# A two-helix minibinder against Pyrde_0336

A methionine at the end of a helix lies in the middle of this site, with backbone groups on one side and a second, partly charged helix on the other. The target is the UPF0200 protein Pyrde_0336, from the TACK group, and the binder has 64 residues. Every structure and binding effect here comes from prediction rather than measurement.

Target sequence: MEQQSRLIVLVSGMPGSGKSMFSSIARNMGIPVYVMGDVIREEARRRGLEPTPANLNMIARLLREEYGPAVVAERIAEKLREDPSPVVLIDGVRSLVEVEVFEKLGRVVIVAVHASPRTRFERLRRRGRPGDPQTWEEFRQRDLTELGFGLGSVIALADYMLVNEGPATEFKEKARMLLAGLVADGS

Starting binder: DDDFTLEDFLADIREMLRALRRLVRRMRREGDEEKYAKKIERTLRLIERSAERFIEKLEREAAQ

Predicted starting complex, target first:
Amino acid sequence: MEQQSRLIVLVSGMPGSGKSMFSSIARNMGIPVYVMGDVIREEARRRGLEPTPANLNMIARLLREEYGPAVVAERIAEKLREDPSPVVLIDGVRSLVEVEVFEKLGRVVIVAVHASPRTRFERLRRRGRPGDPQTWEEFRQRDLTELGFGLGSVIALADYMLVNEGPATEFKEKARMLLAGLVADGS
Amino acid sequence: DDDFTLEDFLADIREMLRALRRLVRRMRREGDEEKYAKKIERTLRLIERSAERFIEKLEREAAQ
């Protein structure tokens, strides 16, 4: 019965939208944050594999083949059973199948972080991490891959949308207000 | 990420205190302590956790 009152904030966004900034703000406000990709990195470490993009993609595929499309969400759900926090945030949900896992554990609120493709491309190119696109074509292919997971459906069905096109300070203010409001009002 | 500045911390706390004040006002207006008690405790716990994280950051910086 108490688990039905738990607030589970799911944050999603296309690559380069600023989703990680939203999660950082939540973490700084004391909300425990679970990152979906950490499940894959933990599995890589368990298998003695370097966490390269290629290895992480392979492990993600193998886990889904063996345990189903919701495996990462289900592993996060196991961690949540040991967490007494009344509010948690899950970063990186990419499909409605995963949303359904979390809906069984509490009240789900979906937050989508949006920025235009041009803005997202510039941000990722400037960042330049392994796996980040350096050309428009690479960027487009990454977007299509993410949409192929179902990310577009999660974004389209979000309860809240934060647009991140302006200064970081403006986005931080909006994120704080939304998060504080959800914590206080999480009916 | 070590981008958690004093300004960010103060802004975070300000927003949570504003939210807490709104909860208390609604509790008084509606007269339903049970409905609001869990939300108030939840907000207070987050304020405490946020302060603990910032204190830990300051302690790490002082050790450098």
């Amino acid at each position: 019965m108490e688990q039905q009152s738990r607030l589970i904030v799911l944050v999603s966004g296309m690559p380069g939208s600023g989703k990680s900034m939203f999660s950082s703000i939540a973490r700084n406000m004391g909300i425990p944050v679970y990152v979906m990709g950490d499940v894959i990195r933990e599995e890589a470490r368990r298998r003695g594999l370097e966490p390269t993009p290629a290895n992480l993609n392979m492990i993600a595929r193998l886990l889904r083949e063996e345990y189903g499309p919701a495996v990462v969400a289900e592993r996060i759900a196991e961690k949540l059973r040991e967490d007494p926090s009344p509010v948690v945030l899950i970063d990186g949900v990419r499909s409605l199948v995963e949303v359904e896992v979390f809906e069984k554990l509490g009240r789900v609120v979906i937050v989508a972080v949006h920025a235009s493709p041009r803005t997202r491309f510039e941000r990722l190119r400037r960042r330049g991490r392994p796996g980040d696109p350096q050309t428009w074509e690479e960027f487009r292919q990454r977007d299509l891959t993410e949409l192929g997971f179902g990310l577009g459906s999660v974004i389209a069905l979000a309860d809240y949308m934060l647009v991140n096109e302006g200064p970081a300070t403006e986005f931080k203010e909006k994120a704080r207000m939304l998060l504080a409001g959800l914590v206080a009002d999480g009916s | 990420d070590d981008d958690f500045t004093l300004e960010d911390f103060l802004a975070d706390i300000r927003e949570m205190l504003r939210a807490l004040r709104r909860l208390v006002r609604r509790m008084r207006r509606e007269g339903d302590e049970e409905k609001y008690a869990k939300k108030i405790e939840r907000t207070l716990r987050l304020i405490e956790r946020s302060a603990e994280r910032f204190i830990e950051k300051l302690e790490r910086e002082a050790a450098q």

Each design edits the current lead, initially the starting binder, and is compared with it.

## The N-terminal loop and the charged patch

Problem: What is the expected binding outcome of F4H/E15A?

Solution: Likely improved. In the binder's loop, His4 rests against target Asn28, as Phe4 does. On helix 1, Glu15 touches target Arg176 and Met177, while Ala15 keeps only Arg176. The contacts do not explain the gain or divide the credit. Both edits enter the current lead.

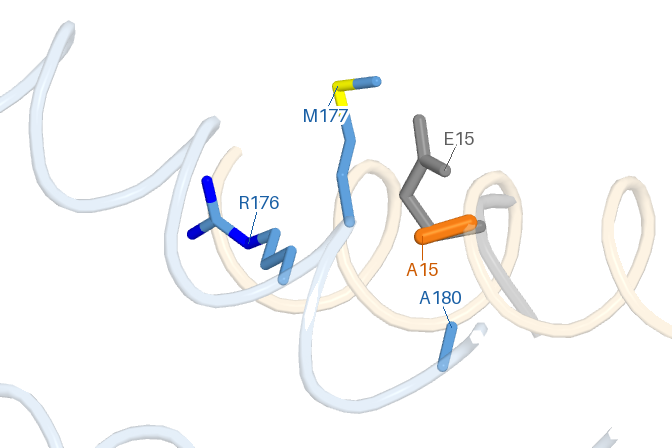
E15A beside target Arg176, Met177 and Ala180, with the old side chain gray, the new one orange and target residues blue. These views use one predicted model apiece and draw its polar contacts as dashes; the text counts only contacts that most of the models share.

Problem: Is H4L predicted to bind better, worse or the same?

Solution: Worse. Leucine still meets target Asn28, so contact alone is not enough. Histidine's polar ring may suit that amide better than a hydrocarbon does. His4 stays.

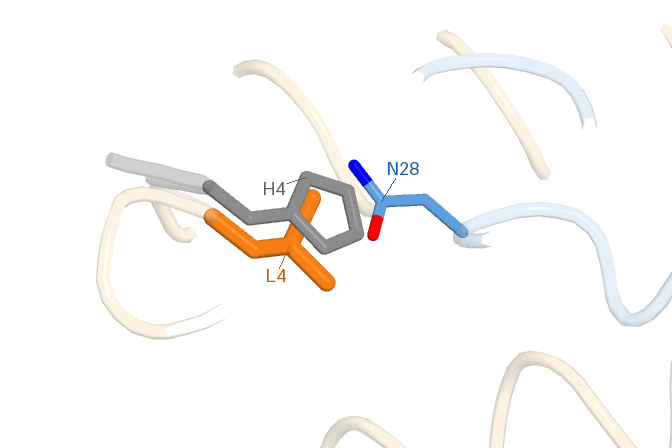
H4L beside target Asn28.

Problem: How would D8Q/S50F change the modelled interaction?

Solution: It would weaken it greatly, leaving no reliable pose. Asp8 on helix 1 forms salt bridges with target Lys172 and Arg176, which neutral glutamine cannot. Ser50 on helix 2 hydrogen-bonds to the target's Asn28 backbone and touches Met29, where phenylalanine may be too bulky. Either edit could be responsible, and neither is kept.

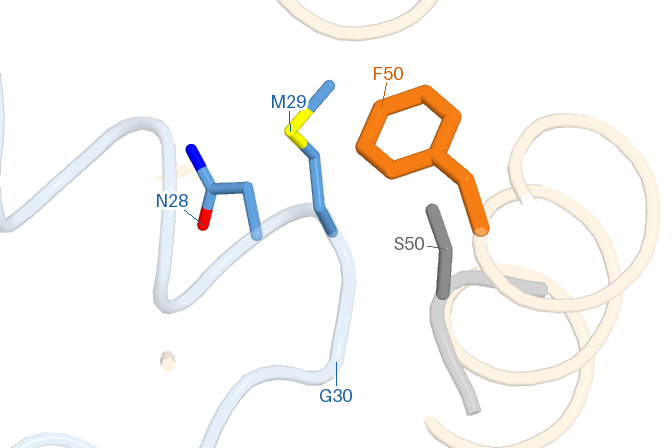
S50F beside target Asn28, Met29 and Gly30.

## Around the target's C-terminal helix

Problem: If R42Q were the only difference, would predicted binding remain the same?

Solution: Yes, roughly. Arg42 on helix 2 lies against target Pro86, Val87 and Val183 and hydrogen-bonds to the Val183 backbone. Glutamine keeps only Pro86. Those lost contacts seem dispensable, or are offset by small changes elsewhere. The current lead stands.

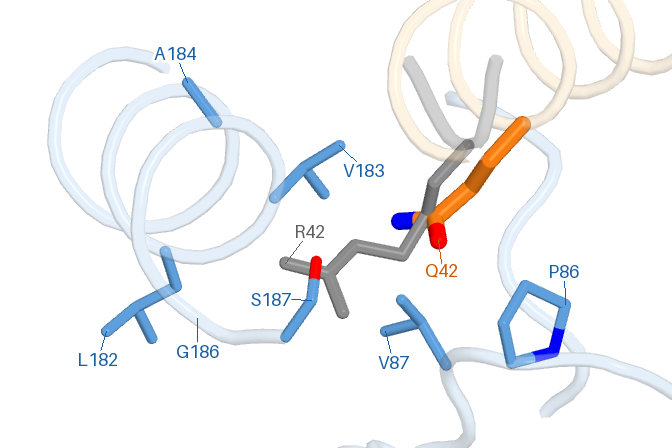
R42Q near target Pro86, Val87 and Val183.

Problem: What consequence does L23W have for computed binding?

Solution: Binding becomes much weaker. Leu23 on helix 1 sits against target Ala184, whereas the tryptophan design finds no dependable pose. The large indole probably does not fit where the helices approach closely. Leu23 stays.

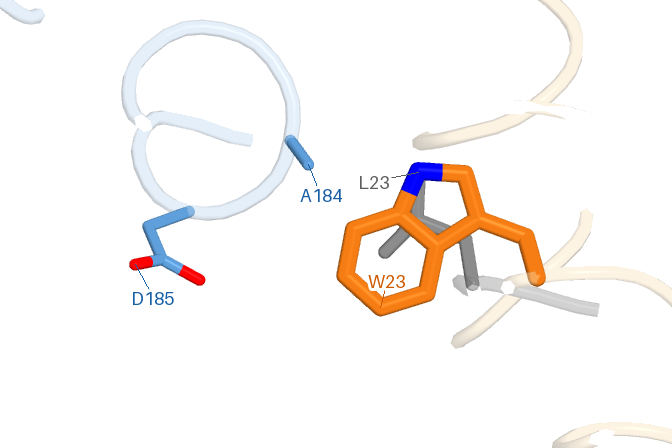
L23W beside target Ala184 and Asp185.

Problem: Does D8S/K39E enhance predicted binding?

Solution: No, it reduces it sharply, and the pose becomes uncertain. Serine gives up Asp8's salt bridges. Lys39 on helix 2 touches target Ala184 and Asp185 and hydrogen-bonds to the latter's backbone, so glutamate would bring like charges together. Both failed designs that replace Asp8 carry a second edit, so its importance is suggested but unproven. The pair is dropped.

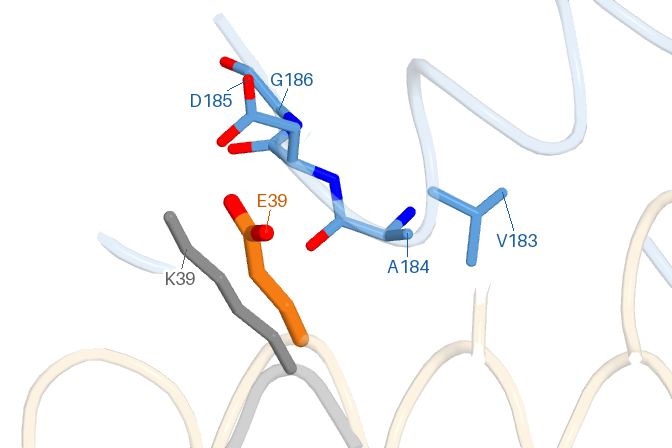
K39E laid onto the earlier design's pose, near target Ala184 and Asp185.

## Along the facing sides of the helices

Problem: What binding outcome should we expect from R18V/R49Y?

Solution: Likely comparable to the current lead. Binder position 18 has no lasting target contact with either side chain. Arg49 touches target Gly30 and hydrogen-bonds to Ser85, while tyrosine lies against Met29 and Gly30. Nearby, binder Ser50 and Arg53 lose their hydrogen bonds to the target backbone. New packing may balance lost polar contacts. Neither edit is kept.

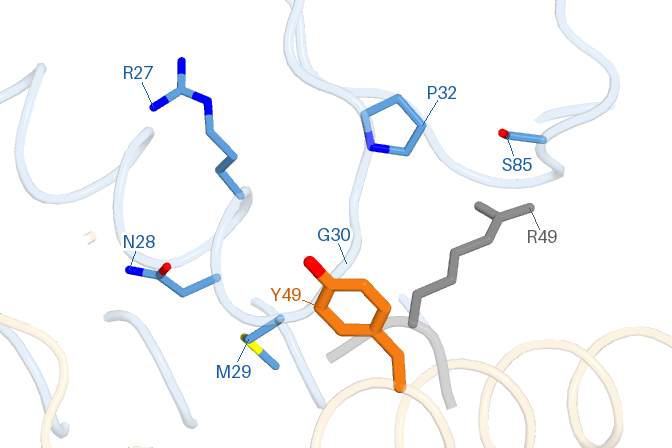
R49Y near target Met29, Gly30 and Ser85.

Problem: Is H4S/A19K modelled as better, worse or the same?

Solution: Far worse, with no trustworthy pose. Serine removes the ring that meets target Asn28. Ala19 on helix 1 faces target Ala180, where a long, charged lysine may find no room. We cannot separate these effects, and both edits are discarded.

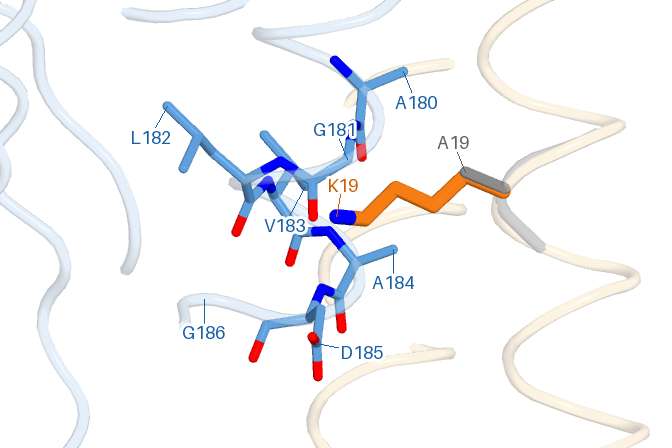
A19K laid onto the earlier design's pose, near target Ala180 and Ala184.

Problem: How would T43V change the predicted interaction?

Solution: It would strengthen it. Thr43 on helix 2 only grazes target Val183 and Ala184, while valine settles against Ala184. A methyl replaces a hydroxyl with little change in shape, which plausibly suits these nonpolar neighbours. Val43 joins the current lead.

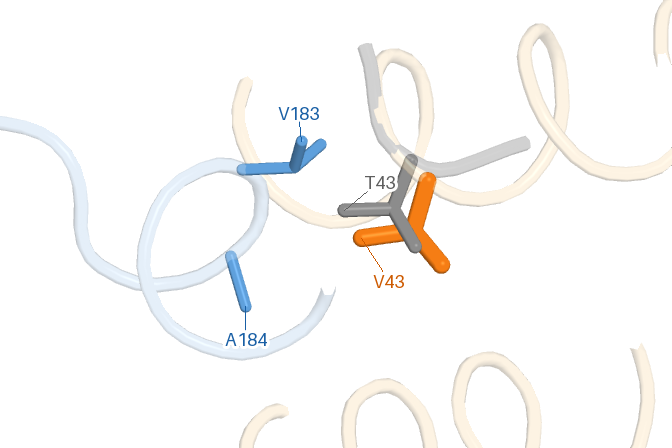
T43V beside target Val183 and Ala184.

Problem: With M16V as the only difference, would computed binding remain the same?

Solution: No, it would fall steeply. Binder Met16 on helix 1 rests on target Met29, which the shorter valine scarcely reaches. Binder Asp8 also loses its salt bridge to target Lys172, and new contacts from the N-terminal loop do not compensate. Reach appears to matter here. The edit is dropped.

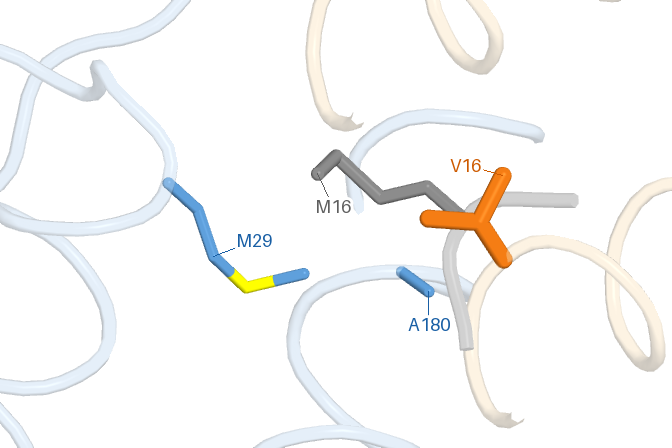
M16V near target Met29 and Ala180.

## The rim of the interface

Problem: What consequence does R42E have for predicted binding?

Solution: Essentially none. Like glutamine, glutamate keeps target Pro86 and loses Val87 and Val183. Binder Val43 also slips off target Ala184, so that contact alone may not explain valine's advantage. Position 42 tolerates even a reversed charge, but Arg42 stays.

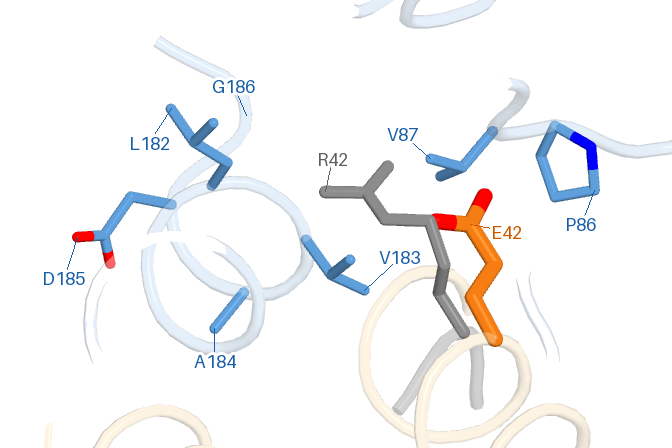
R42E near target Pro86, Val87 and Val183.

Problem: Does R45K enhance modelled binding?

Solution: No, it is about unaltered. Arg45 on helix 2 only brushes target Pro86, and lysine keeps the charge without a persistent contact. Little seems to be at stake, and the current lead stands.

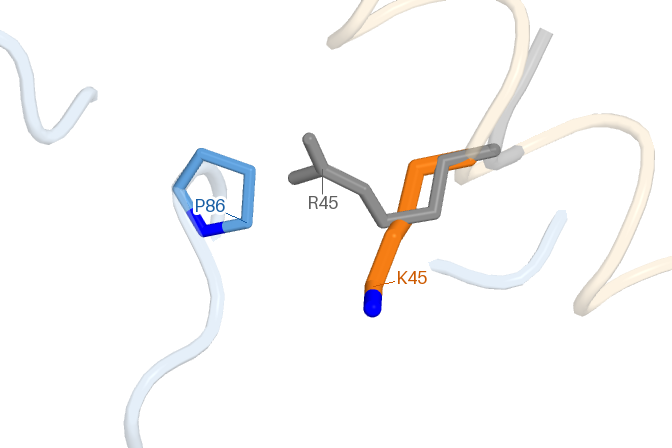
R45K near target Pro86.

Problem: What is the expected binding outcome of D1Q?

Solution: Likely comparable. Asp1, at the binder's tip, skims target Ser24 and Asn28, while glutamine holds no contact. This end probably contributes little, and the edit is not kept.

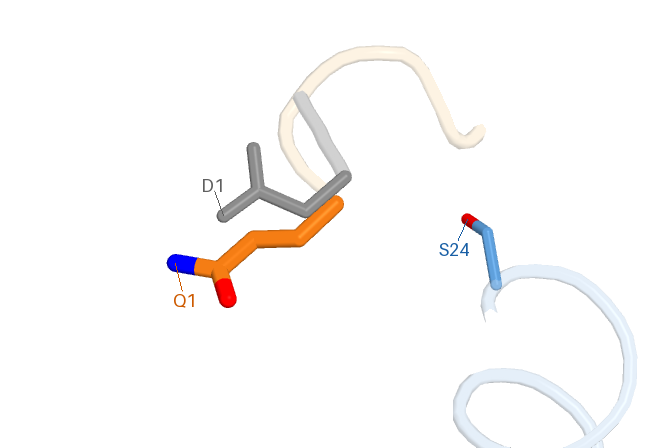
D1Q near target Ser24.

## Around target Asn28 and Met29

Problem: Is M16Y predicted to bind better, worse or the same?

Solution: Better. Tyrosine keeps methionine's contact with target Met29, extends to Ala180 and Val183, and hydrogen-bonds to the Met29 backbone. Binder Val43 now touches Val183 too. The ring appears to span both target helices, supplying the reach that valine lacks at position 16. Tyr16 joins the current lead.

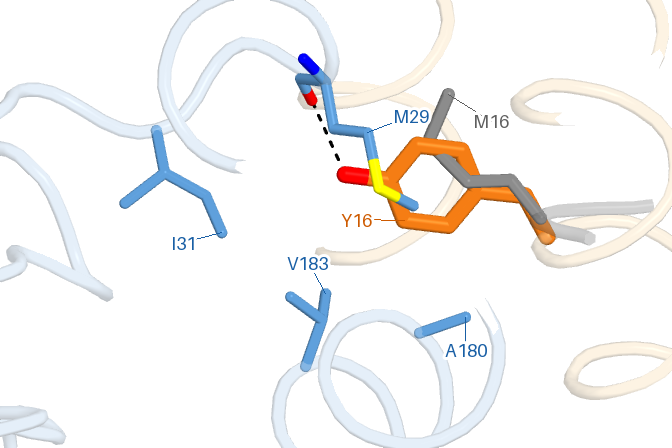
M16Y among target Met29, Ile31, Ala180 and Val183.

Problem: How would H4F change the computed interaction?

Solution: It would weaken it greatly. Phenylalanine, the starting residue, now fails to hold histidine's contact with target Asn28, and the pose shifts. Despite new contacts with target Met177 and Asp185, binder Asp8 loses its salt bridge to Lys172 and Tyr16 its hydrogen bond to Met29. As with leucine, a nonpolar side chain seems a poorer partner for Asn28. His4 stays.

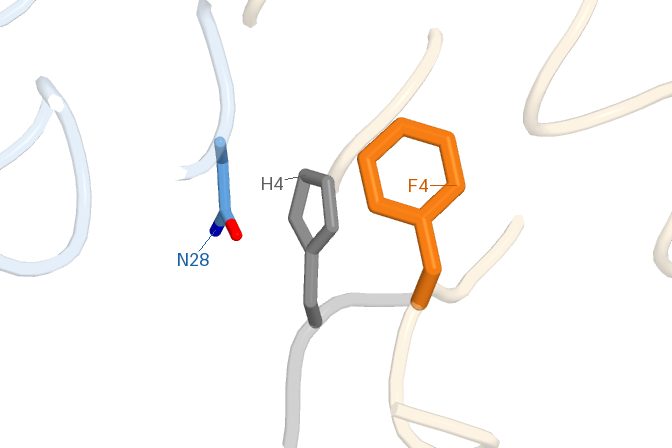
H4F near target Asn28.

## The whole interface

The best design carries F4H/E15A/M16Y/T43V. It is predicted to bind far better than the starting binder, with a confidently modelled interface.

Final binder: DDDHTLEDFLADIRAYLRALRRLVRRMRREGDEEKYAKKIERVLRLIERSAERFIEKLEREAAQ

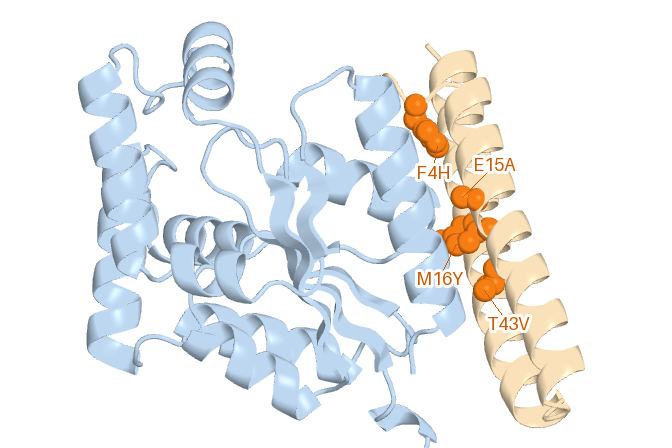
The final complex, with the target pale blue, the binder pale orange and the side chains that differ from the start as orange spheres.

What does this target want? The predictions favor tyrosine at binder position 16, covering target Met29, Ala180 and Val183 while hydrogen-bonding to the backbone. They favor valine over threonine at 43, against Val183 and Ala184, and histidine at 4, beside Asn28.

With less certainty, since these positions change only in paired edits, they favor an acid at 8 for target Lys172 and Arg176, small residues at 19 and 50, and lysine at 39. Binder Asp12 and Arg26 form salt bridges with target Arg176 and Asp185 but remain untested. Positions 1, 18, 42, 45 and 49 tolerate the edits tried.

The predictions argue against a short side chain at 16, tryptophan in place of Leu23, and leucine or phenylalanine at 4.